# Design notes: a nanobody against a DDE-1 domain-containing protein

Target, DDE-1 domain-containing protein: MVDTAEITFDAYTMCSFVPTLGSSRAIPLLLIGYRQGHDPTLVWLVPKNGISPSGLTEDPYYAKVLRDPHSYFTKKLNKYIEETGSTKRGIEMLIDCHQNHLAFTEFAHMNEVPFKHPIEVELIGAS

Starting nanobody: EVQLVESGGGLVQPGGSLRLSCAASGGTISLFAVGWFRQAPGKEREFVAAIDQVIGYTAYADSVKGRFTISADNSKNTAYLQMNSLKPEDTAVYYCAKIYLGEATDWGQGTLVTVSS

Backbone model:
Amino acid sequence: MVDTAEITFDAYTMCSFVPTLGSSRAIPLLLIGYRQGHDPTLVWLVPKNGISPSGLTEDPYYAKVLRDPHSYFTKKLNKYIEETGSTKRGIEMLIDCHQNHLAFTEFAHMNEVPFKHPIEVELIGAS
Amino acid sequence: EVQLVESGGGLVQPGGSLRLSCAASGGTISLFAVGWFRQAPGKEREFVAAIDQVIGYTAYADSVKGRFTISADNSKNTAYLQMNSLKPEDTAVYYCAKIYLGEATDWGQGTLVTVSS
């Protein structure tokens, strides 16, 4: 378990799953953090091995995202970083390509992280 | 902004086959998930199939498994829905869309598939 209270990012975004488009209901999944000169940091707000899609979605695609978010976000980020040649632009591309049921907060610097006691937090950085 | 245009619909007899096309412009089809959806008269739009080349994933609605195949040709920036063993129940307007379309106006006009004797 990594204590996230000591982590600062140059920019970050929080991704949530929105079961019904246009609804205020959202389930925070992870925070994606950027620090210049570093690989992206994934801070999980649900278990990284997933949550049950039952009651959340009937769409098999989003069910796969919810059951295995680690694989989903890792593969997407790696591909987009490769395509853009930049960690920061790779994260921005992920945000731009995912707008429906995956809602992202503005990719910006914040003075403190938007969570205190998540269900499970694992800091996954590729160094 | 990515634009997706459906084509390939038509009239076909039960047991027949048809291939729908989803041509992309303004974006590279291999970098985002594409879905096929359909809407029969008087019914809600329903999911048919999806492909996500980045994660190597395809998905199908139970009602079409084994009969429909989603694919993509990246050199033509186009996704396809091969529909075999068609049934009258498959009659609908078919739409392709990015999986995470957020705007009510993001749906195209679709392409009509009619399966009838």
């Amino acid at each position: 378990m990594v204590d996230t209270a000591e982590i600062t990012f140059d920019a970050y975004t929080m991704c949530s799953f929105v079961p019904t488009l246009g609804s205020s209901r959202a389930i925070p999944l992870l925070l994606i953090g950027y620090r210049q000169g570093h690989d992206p940091t994934l801070v999980w707000l649900v278990p990284k091995n997933g949550i049950s899609p039952s009651g959340l979605t009937e769409d098999p695609y989003y069910a796969k995202v919810l059951r295995d978010p680690h694989s989903y976000f890792t593969k997407k980020l790696n591909k987009y970083i490769e395509e853009t040649g930049s960690t920061k632009r790779g994260i921005e591309m992920l945000i731009d390509c995912h707008q429906n049921h995956l809602a992202f907060t503005e990719f910006a610097h914040m003075n403190e992280v938007p969570f205190k006691h998540p269900i499970e937090v694992e800091l996954i950085g590729a160094s | 902004e990515v634009q997706l245009v459906e084509s390939g619909g038509g009239l076909v007899q039960p047991g027949g086959s048809l291939r729908l096309s989803c041509a992309a412009s303004g974006g590279t089809i291999s970098l985002f998930a594409v879905g096929w959806f359909r809407q029969a008269p008087g019914k809600e739009r329903e999911f048919v199939a999806a492909i996500d080349q980045v994660i190597g994933y395809t998905a199908y609605a139970d009602s079409v498994k084994g009969r429909f195949t989603i694919s993509a040709d990246n050199s033509k920036n186009t996704a396809y829905l091969q529909m075999n063993s068609l049934k009258p129940e498959d009659t609908a307007v078919y739409y392709c869309a990015k999986i995470y379309l957020g705007e009510a106006t993001d749906w195209g006009q679709g392409t009509l598939v009619t399966v009838s004797s």

The structures and the binding outcomes in these notes were all computed by a predictive model; none was measured.

## CDR1 and CDR2 over the target's helices

The first replacement, A33E, was assessed on the starting design; the binder was predicted to underperform it by a wide margin, so the starting design remained the incumbent. A33, in CDR1, had packed its small side chain against the target's Y61. The model found no placement it trusted for E33. Glutamate is larger and charged, which probably suited a snug contact with a tyrosine poorly.

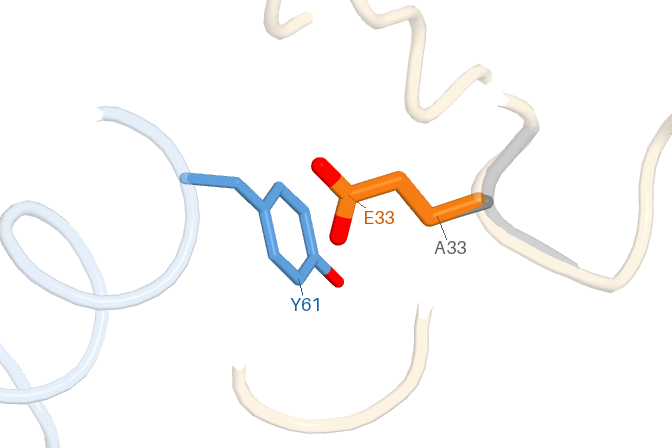
Close-up of A33E laid onto the earlier design's pose, with the old side chain in gray, the new one in orange and the target's Y61 in blue. The close-ups each come from a single predicted structure, whose polar contacts are dashed; only those that persist from model to model count as bonds in the text.

Summary for D52F, in CDR2: a large predicted setback, and the incumbent stayed. D52 had hydrogen-bonded to the target's Y61, packed against it, and formed a salt bridge with the target's K76. F52 came back without a reliable pose. Phenylalanine has no charge to offer a lysine, so the loss of the salt bridge is a likely reason.

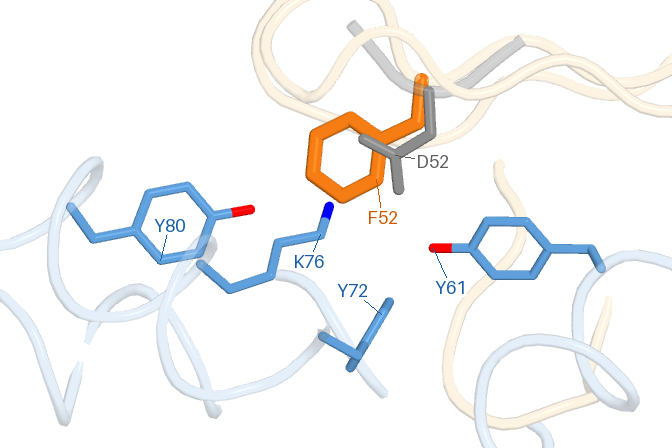
Close-up of D52F laid onto the earlier design's pose, with the target's Y61, Y72, K76 and Y80.

Versus the incumbent, I55T was predicted to bind far worse, and it was not carried forward. I55, also in CDR2, had lain against the target's K64, Y72, K75 and K76. With T55, the model could not settle the interface. Threonine is smaller and more polar than isoleucine, so it probably gave this packing site too little greasy surface.

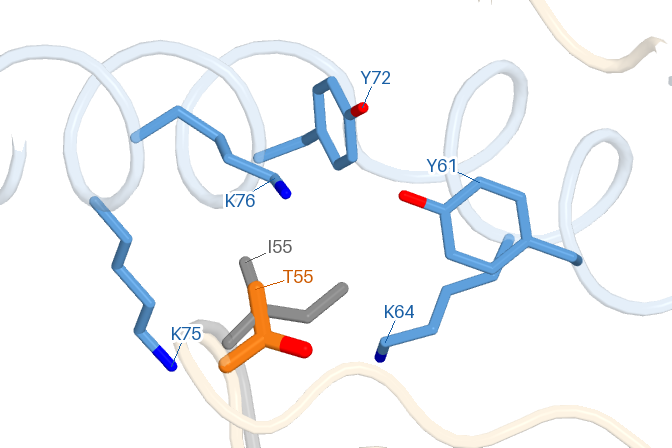
Close-up of I55T laid onto the earlier design's pose, with the target's Y61, K64, Y72, K75 and K76.

## CDR3 at the target's N100 loop

Under L101N, the interface with the target was predicted to become stronger, and this design became the incumbent. In CDR3, L101 had reached the target's N100 through a backbone hydrogen bond. N101 kept only a marginal contact there, and the neighboring binder residue Y100 lost its packing on the target's Q99. The contacts therefore do not explain the gain.

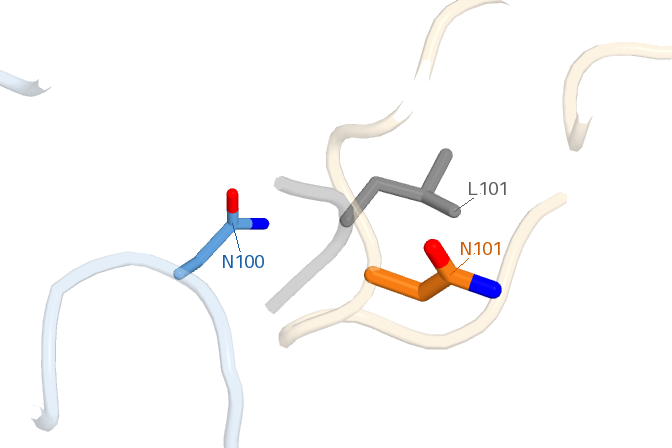
Close-up of L101N, with the target's N100.

## CDR2 beside the target's Y61, K64 and K76

With D52H on the N101 design, the binder's affinity for the target was predicted to fall sharply; the incumbent held. D52 still had its hydrogen bond and packing with the target's Y61 and its salt bridge to the target's K76. No dependable pose emerged for H52. Histidine can be neutral or positive but not negative, so it could not replace aspartate's attraction to the lysine.

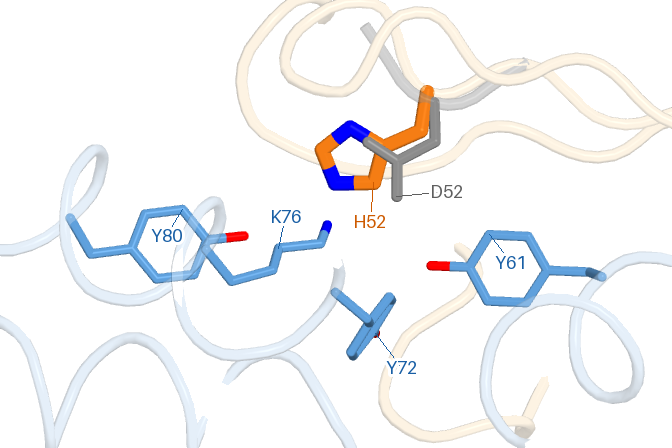
Close-up of D52H laid onto the earlier design's pose, with the target's Y61, Y72, K76 and Y80.

Computed Y57R against the incumbent; the predicted outcome was strongly negative for binding, and the replacement was dropped. Y57, in CDR2, had hydrogen-bonded through its side chain to the backbone of the target's P60 while packing on the target's Y61 and K64. R57 yielded no trustworthy placement. Arginine lacks the aromatic ring and brings a positive charge near K64, which was probably unfavorable.

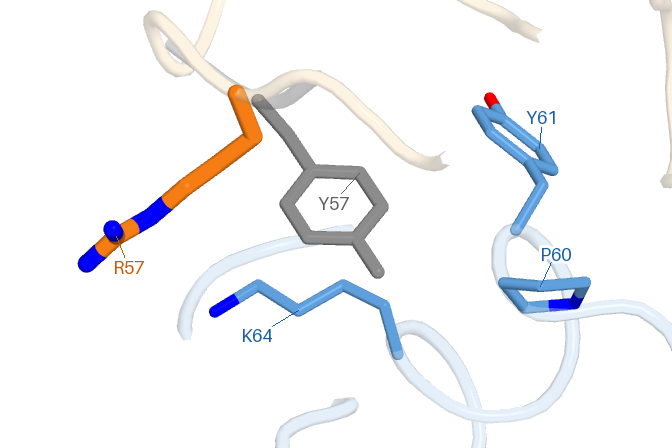
Close-up of Y57R laid onto the earlier design's pose, with the target's P60, Y61 and K64.

I55L was assessed next; the binder was predicted to underperform the incumbent by a wide margin, and I55 was kept. In this incumbent, I55 packed on the target's Y72, K75 and K76. L55 gave no pose worth reading. Leucine is as greasy as isoleucine but branches differently, so side-chain shape may matter here; the contacts alone do not settle it.

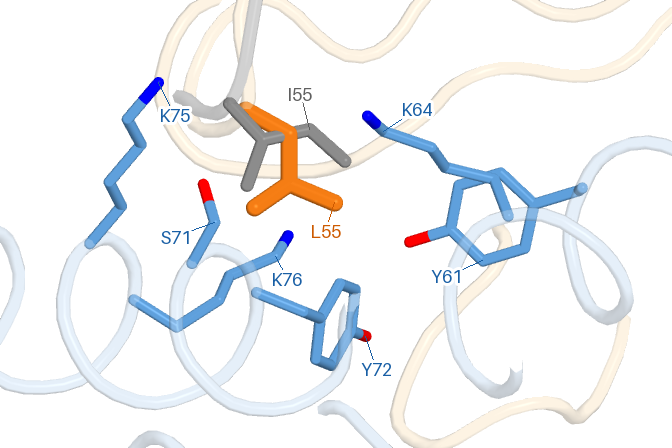
Close-up of I55L laid onto the earlier design's pose, with the target's Y61, K64, S71, Y72, K75 and K76.

## CDR1 at the target's K79, E83 and M93

Summary for L31N, in CDR1: a severe setback by prediction, with the incumbent unchanged. L31 had packed on the target's K79, E83 and M93, and its backbone had hydrogen-bonded to the target's Y80. The model offered no firm position for N31. Asparagine is polar, so it was probably a weak substitute for leucine's greasy contact, notably with the methionine.

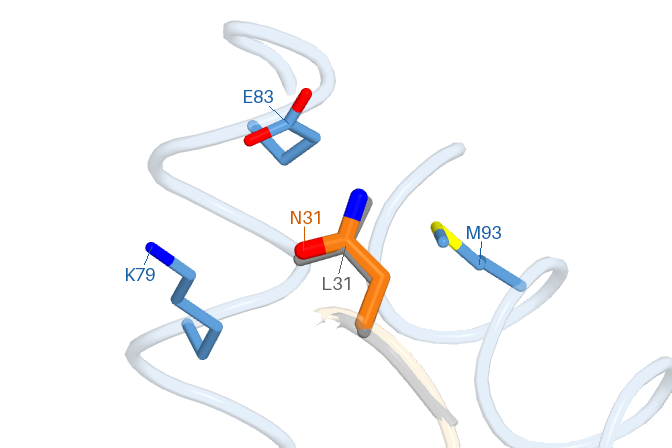
Close-up of L31N laid onto the earlier design's pose, with the target's K79, E83 and M93.

Versus the incumbent, L31H was predicted to bind far worse, so L31 was retained. The starting contacts were the same: packing on the target's K79, E83 and M93, plus the backbone hydrogen bond to the target's Y80. H31 also lacked a credible pose. Histidine is bulkier than asparagine but still polar, which suggests that size alone could not stand in for a greasy side chain.

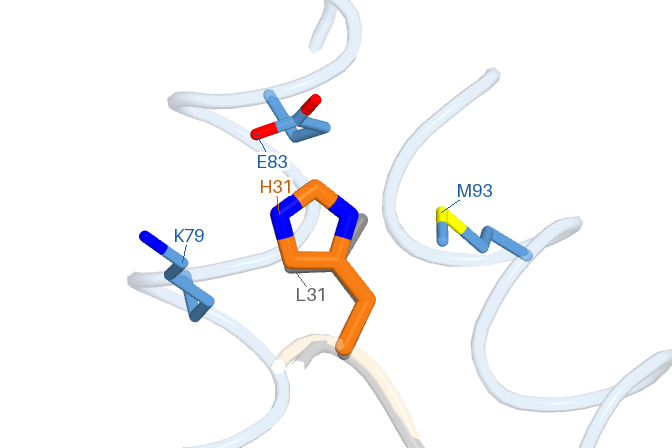
Close-up of L31H laid onto the earlier design's pose, with the target's K79, E83 and M93.

## CDR3 between the target's Y62 and N100

Under I99N, the interface with the target was predicted to become stronger, and the design carrying N99 and N101 became the incumbent. I99, in CDR3, had packed on the target's Y61 and Y62, with a backbone hydrogen bond to the target's N100. N99 instead used its side chain to hydrogen-bond to N100, and packed on it.

The whole pose also shifted. The binder's L31 gained packing on the target's Y80 and I55 on the target's K64, while the framework residue F47 lost its contact with the target's P60. A polar side chain plausibly suited the polar N100, but the shift makes it hard to say how much that contact contributed.

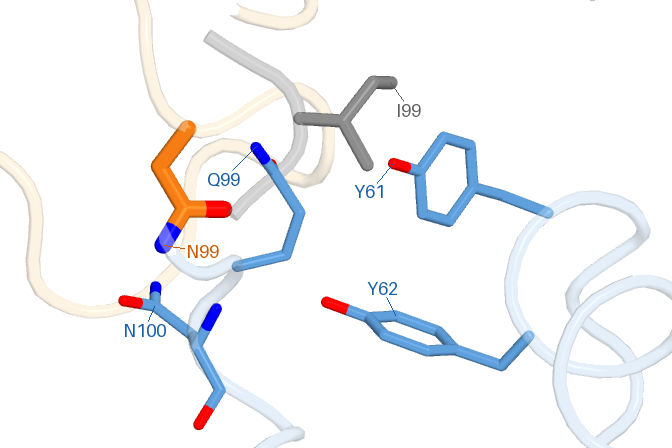
Close-up of I99N, with the target's Y61, Y62, Q99 and N100.

## CDR2 on the target's K64 to K79 stretch

With I55F, the binder's affinity for the target was predicted to rise, and F55 joined N99 and N101 in the incumbent. I55 had packed on the target's K64, Y72, K75 and K76. F55 packed on K64, V65, S71 and Y72, and its backbone hydrogen-bonded to K75.

Elsewhere on the binder, F47 and A59 gained packing on the target's P60, and A50 on the target's Y61. N99 lost its packing on the target's N100, and Y100 its hydrogen bond to the target's D59. The larger aromatic side chain probably covered this patch better, outweighing the losses in CDR3.

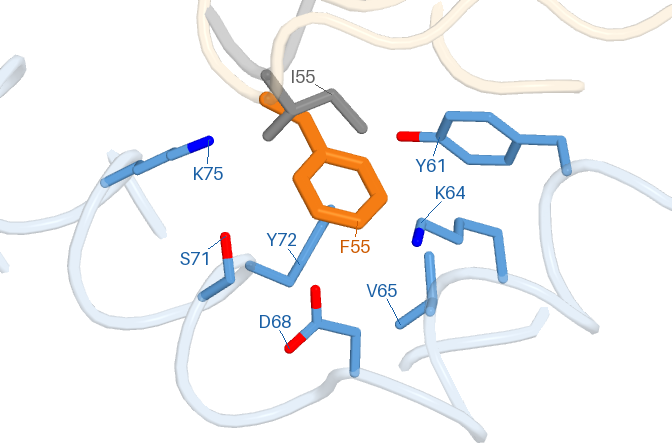
Close-up of I55F, with the target's Y61, K64, V65, D68, S71, Y72 and K75.

Computed Y57A against the incumbent; the outcome was predicted to be strongly negative for binding, and Y57 stayed. In this design Y57 packed on the target's Y61 and K64. A57 left the model without a confident arrangement. Alanine is far smaller and has no ring, so it probably could not fill the space that tyrosine had occupied.

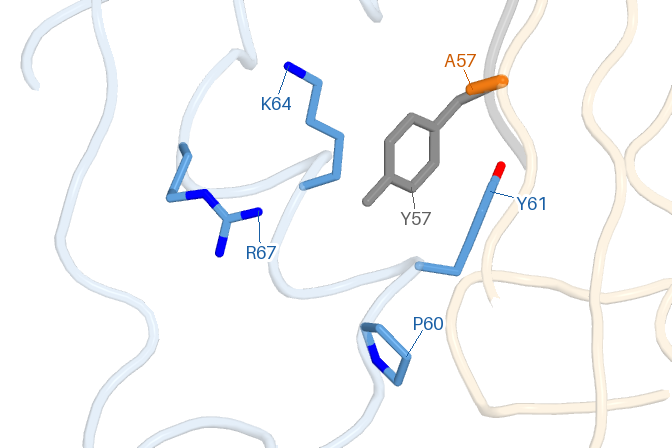
Close-up of Y57A laid onto the earlier design's pose, with the target's P60, Y61, K64 and R67.

F55L was assessed on the same incumbent; the binder was predicted to underperform it, though not drastically, and F55 was kept. F55 had packed on the target's K64, V65, S71 and Y72, with a backbone hydrogen bond to K75. L55 packed only on Y72 and K75.

The binder's Y57 gained a hydrogen bond to the backbone of the target's P60, but A50 lost its packing on the target's Y61, and A59 its packing on P60 and Y61. Leucine's smaller, non-aromatic side chain probably covered too little of the patch.

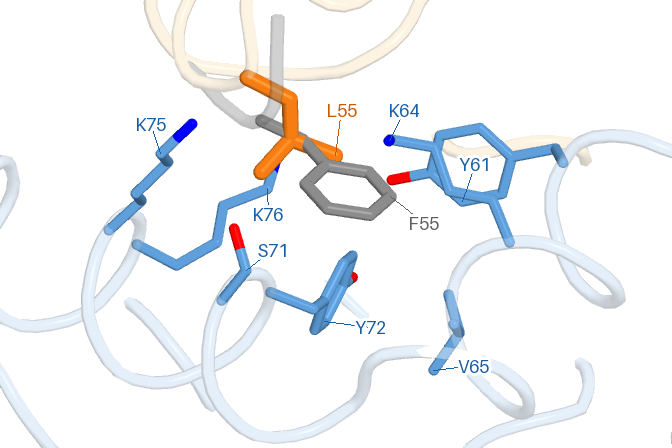
Close-up of F55L, with the target's Y61, K64, V65, S71, Y72, K75 and K76.

Summary for V54I, in CDR2: a neutral change by prediction, so the incumbent was left as it was. V54 had packed on the target's K76 and K79. I54, slightly larger and just as greasy, kept both contacts and added K75 and Y80. The contacts do not show why this extra reach brought no predicted benefit.

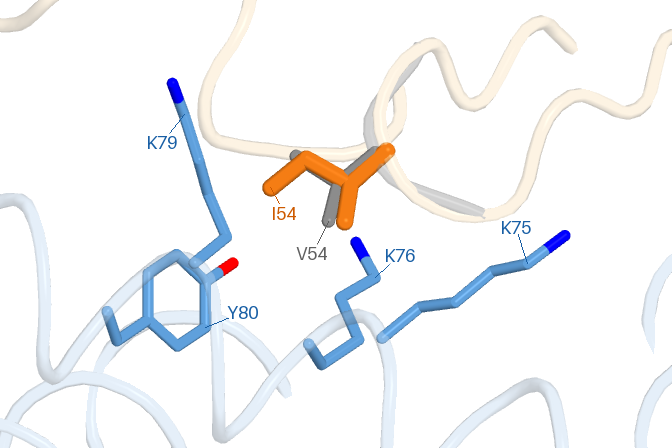
Close-up of V54I, with the target's K75, K76, K79 and Y80.

Versus the incumbent, which now carried F55, N99 and N101, D52H was predicted to bind far worse, and D52 remained. The aspartate's contacts were those seen before: a hydrogen bond and packing with the target's Y61, and a salt bridge with the target's K76. H52 once more had no pose to rely on. The missing negative charge is again the likeliest reason, even in this altered setting.

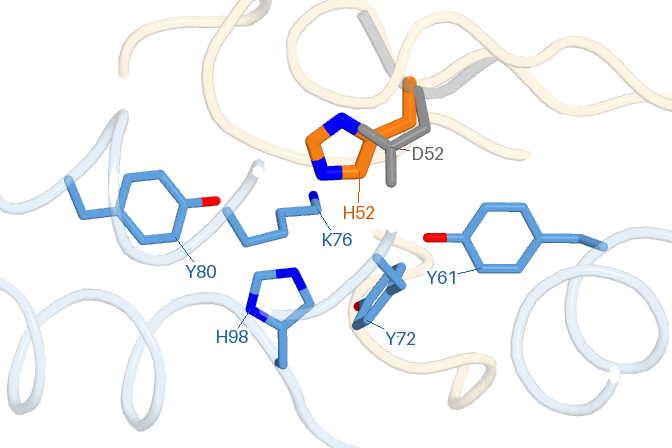
Close-up of D52H laid onto the earlier design's pose, with the target's Y61, Y72, K76, Y80 and H98.

Under F55W, the interface with the target was predicted to become weaker, and the incumbent stood. W55 packed on the target's Y61, K64, V65, Y72 and K75, and hydrogen-bonded to S71. It gave up F55's packing on S71 and its backbone hydrogen bond to K75, and the binder's Y100 lost its packing on the target's Y62. Tryptophan's extra bulk may have fitted less well, despite its broad contact.

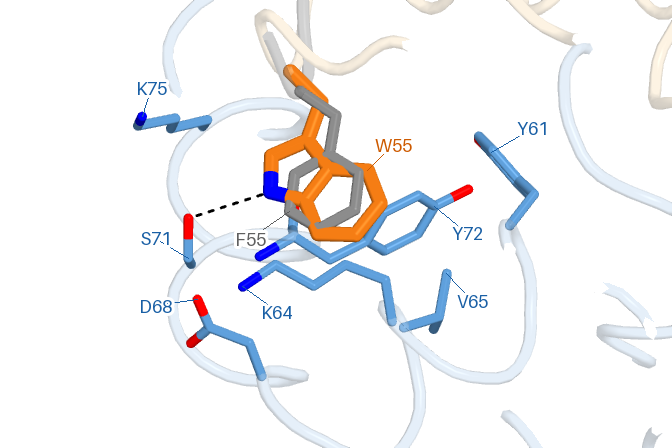
Close-up of F55W, with the target's Y61, K64, V65, D68, S71, Y72 and K75.

With F55Q, the binder's affinity for the target was predicted to fall steeply, and F55 was retained. F55's packing on the target's K64, V65, S71 and Y72 had no readable counterpart, because Q55 produced no settled pose. Glutamine is polar and has no ring, so it was probably a poor match for a site that F55 had filled by packing.

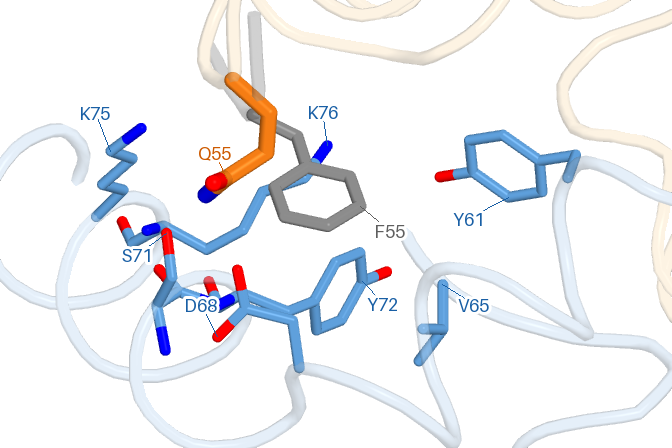
Close-up of F55Q laid onto the earlier design's pose, with the target's Y61, V65, D68, S71, Y72, K75 and K76.

Computed F55H against the incumbent; the predicted outcome was strongly negative for binding, and the incumbent was unchanged. F55 had offered the same packing and the same backbone hydrogen bond to the target's K75. H55 could not be placed with confidence. Histidine is aromatic but more polar than phenylalanine, which suggests that a ring without greasy character was not enough.

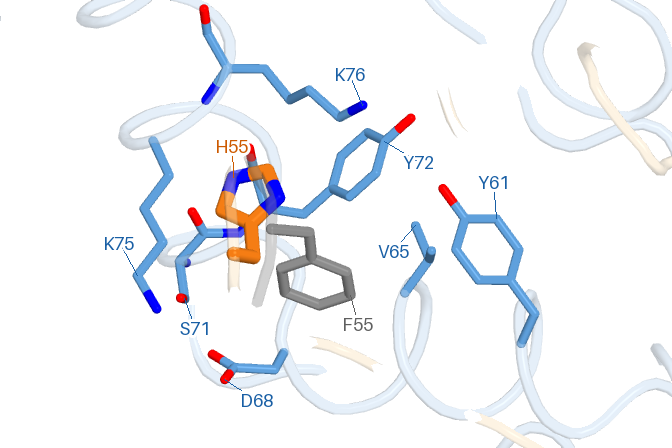
Close-up of F55H laid onto the earlier design's pose, with the target's Y61, V65, D68, S71, Y72, K75 and K76.

## The complete interface

The best design overall was the one carrying I55F/I99N/L101N, predicted to bind far better than the starting nanobody.

Final nanobody: EVQLVESGGGLVQPGGSLRLSCAASGGTISLFAVGWFRQAPGKEREFVAAIDQVFGYTAYADSVKGRFTISADNSKNTAYLQMNSLKPEDTAVYYCAKNYNGEATDWGQGTLVTVSS

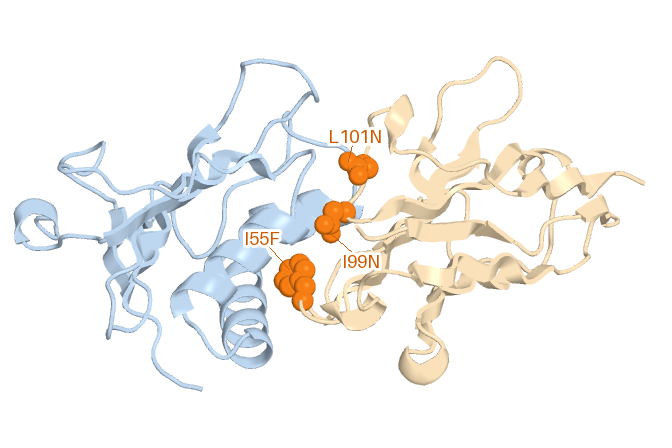
The whole final complex, with the target in pale blue, the binder in pale orange and the side chains that differ from the start as orange spheres.

## What this target wants from a binder

The predictions favor a CDR2 that combines one negative charge with greasy and aromatic packing. Position 52 should keep its aspartate, facing the target's Y61 and K76; neither phenylalanine nor histidine replaced it. Position 55 favors phenylalanine over the target's K64, V65, S71 and Y72. Isoleucine served less well, leucine and tryptophan also fell short, and the polar threonine, glutamine and histidine are best avoided. Position 57 favors tyrosine over arginine or alanine, while position 54 accepts valine or isoleucine equally.

In CDR1, position 31 wants leucine's greasy side chain near the target's K79, E83 and M93, not asparagine or histidine. Position 33 favors small alanine beside the target's Y61, and glutamate should be avoided.

In CDR3, asparagine is favored over isoleucine at 99 and over leucine at 101. The reasons are less certain: the pose shifted with the first, and the contacts do not account for the second.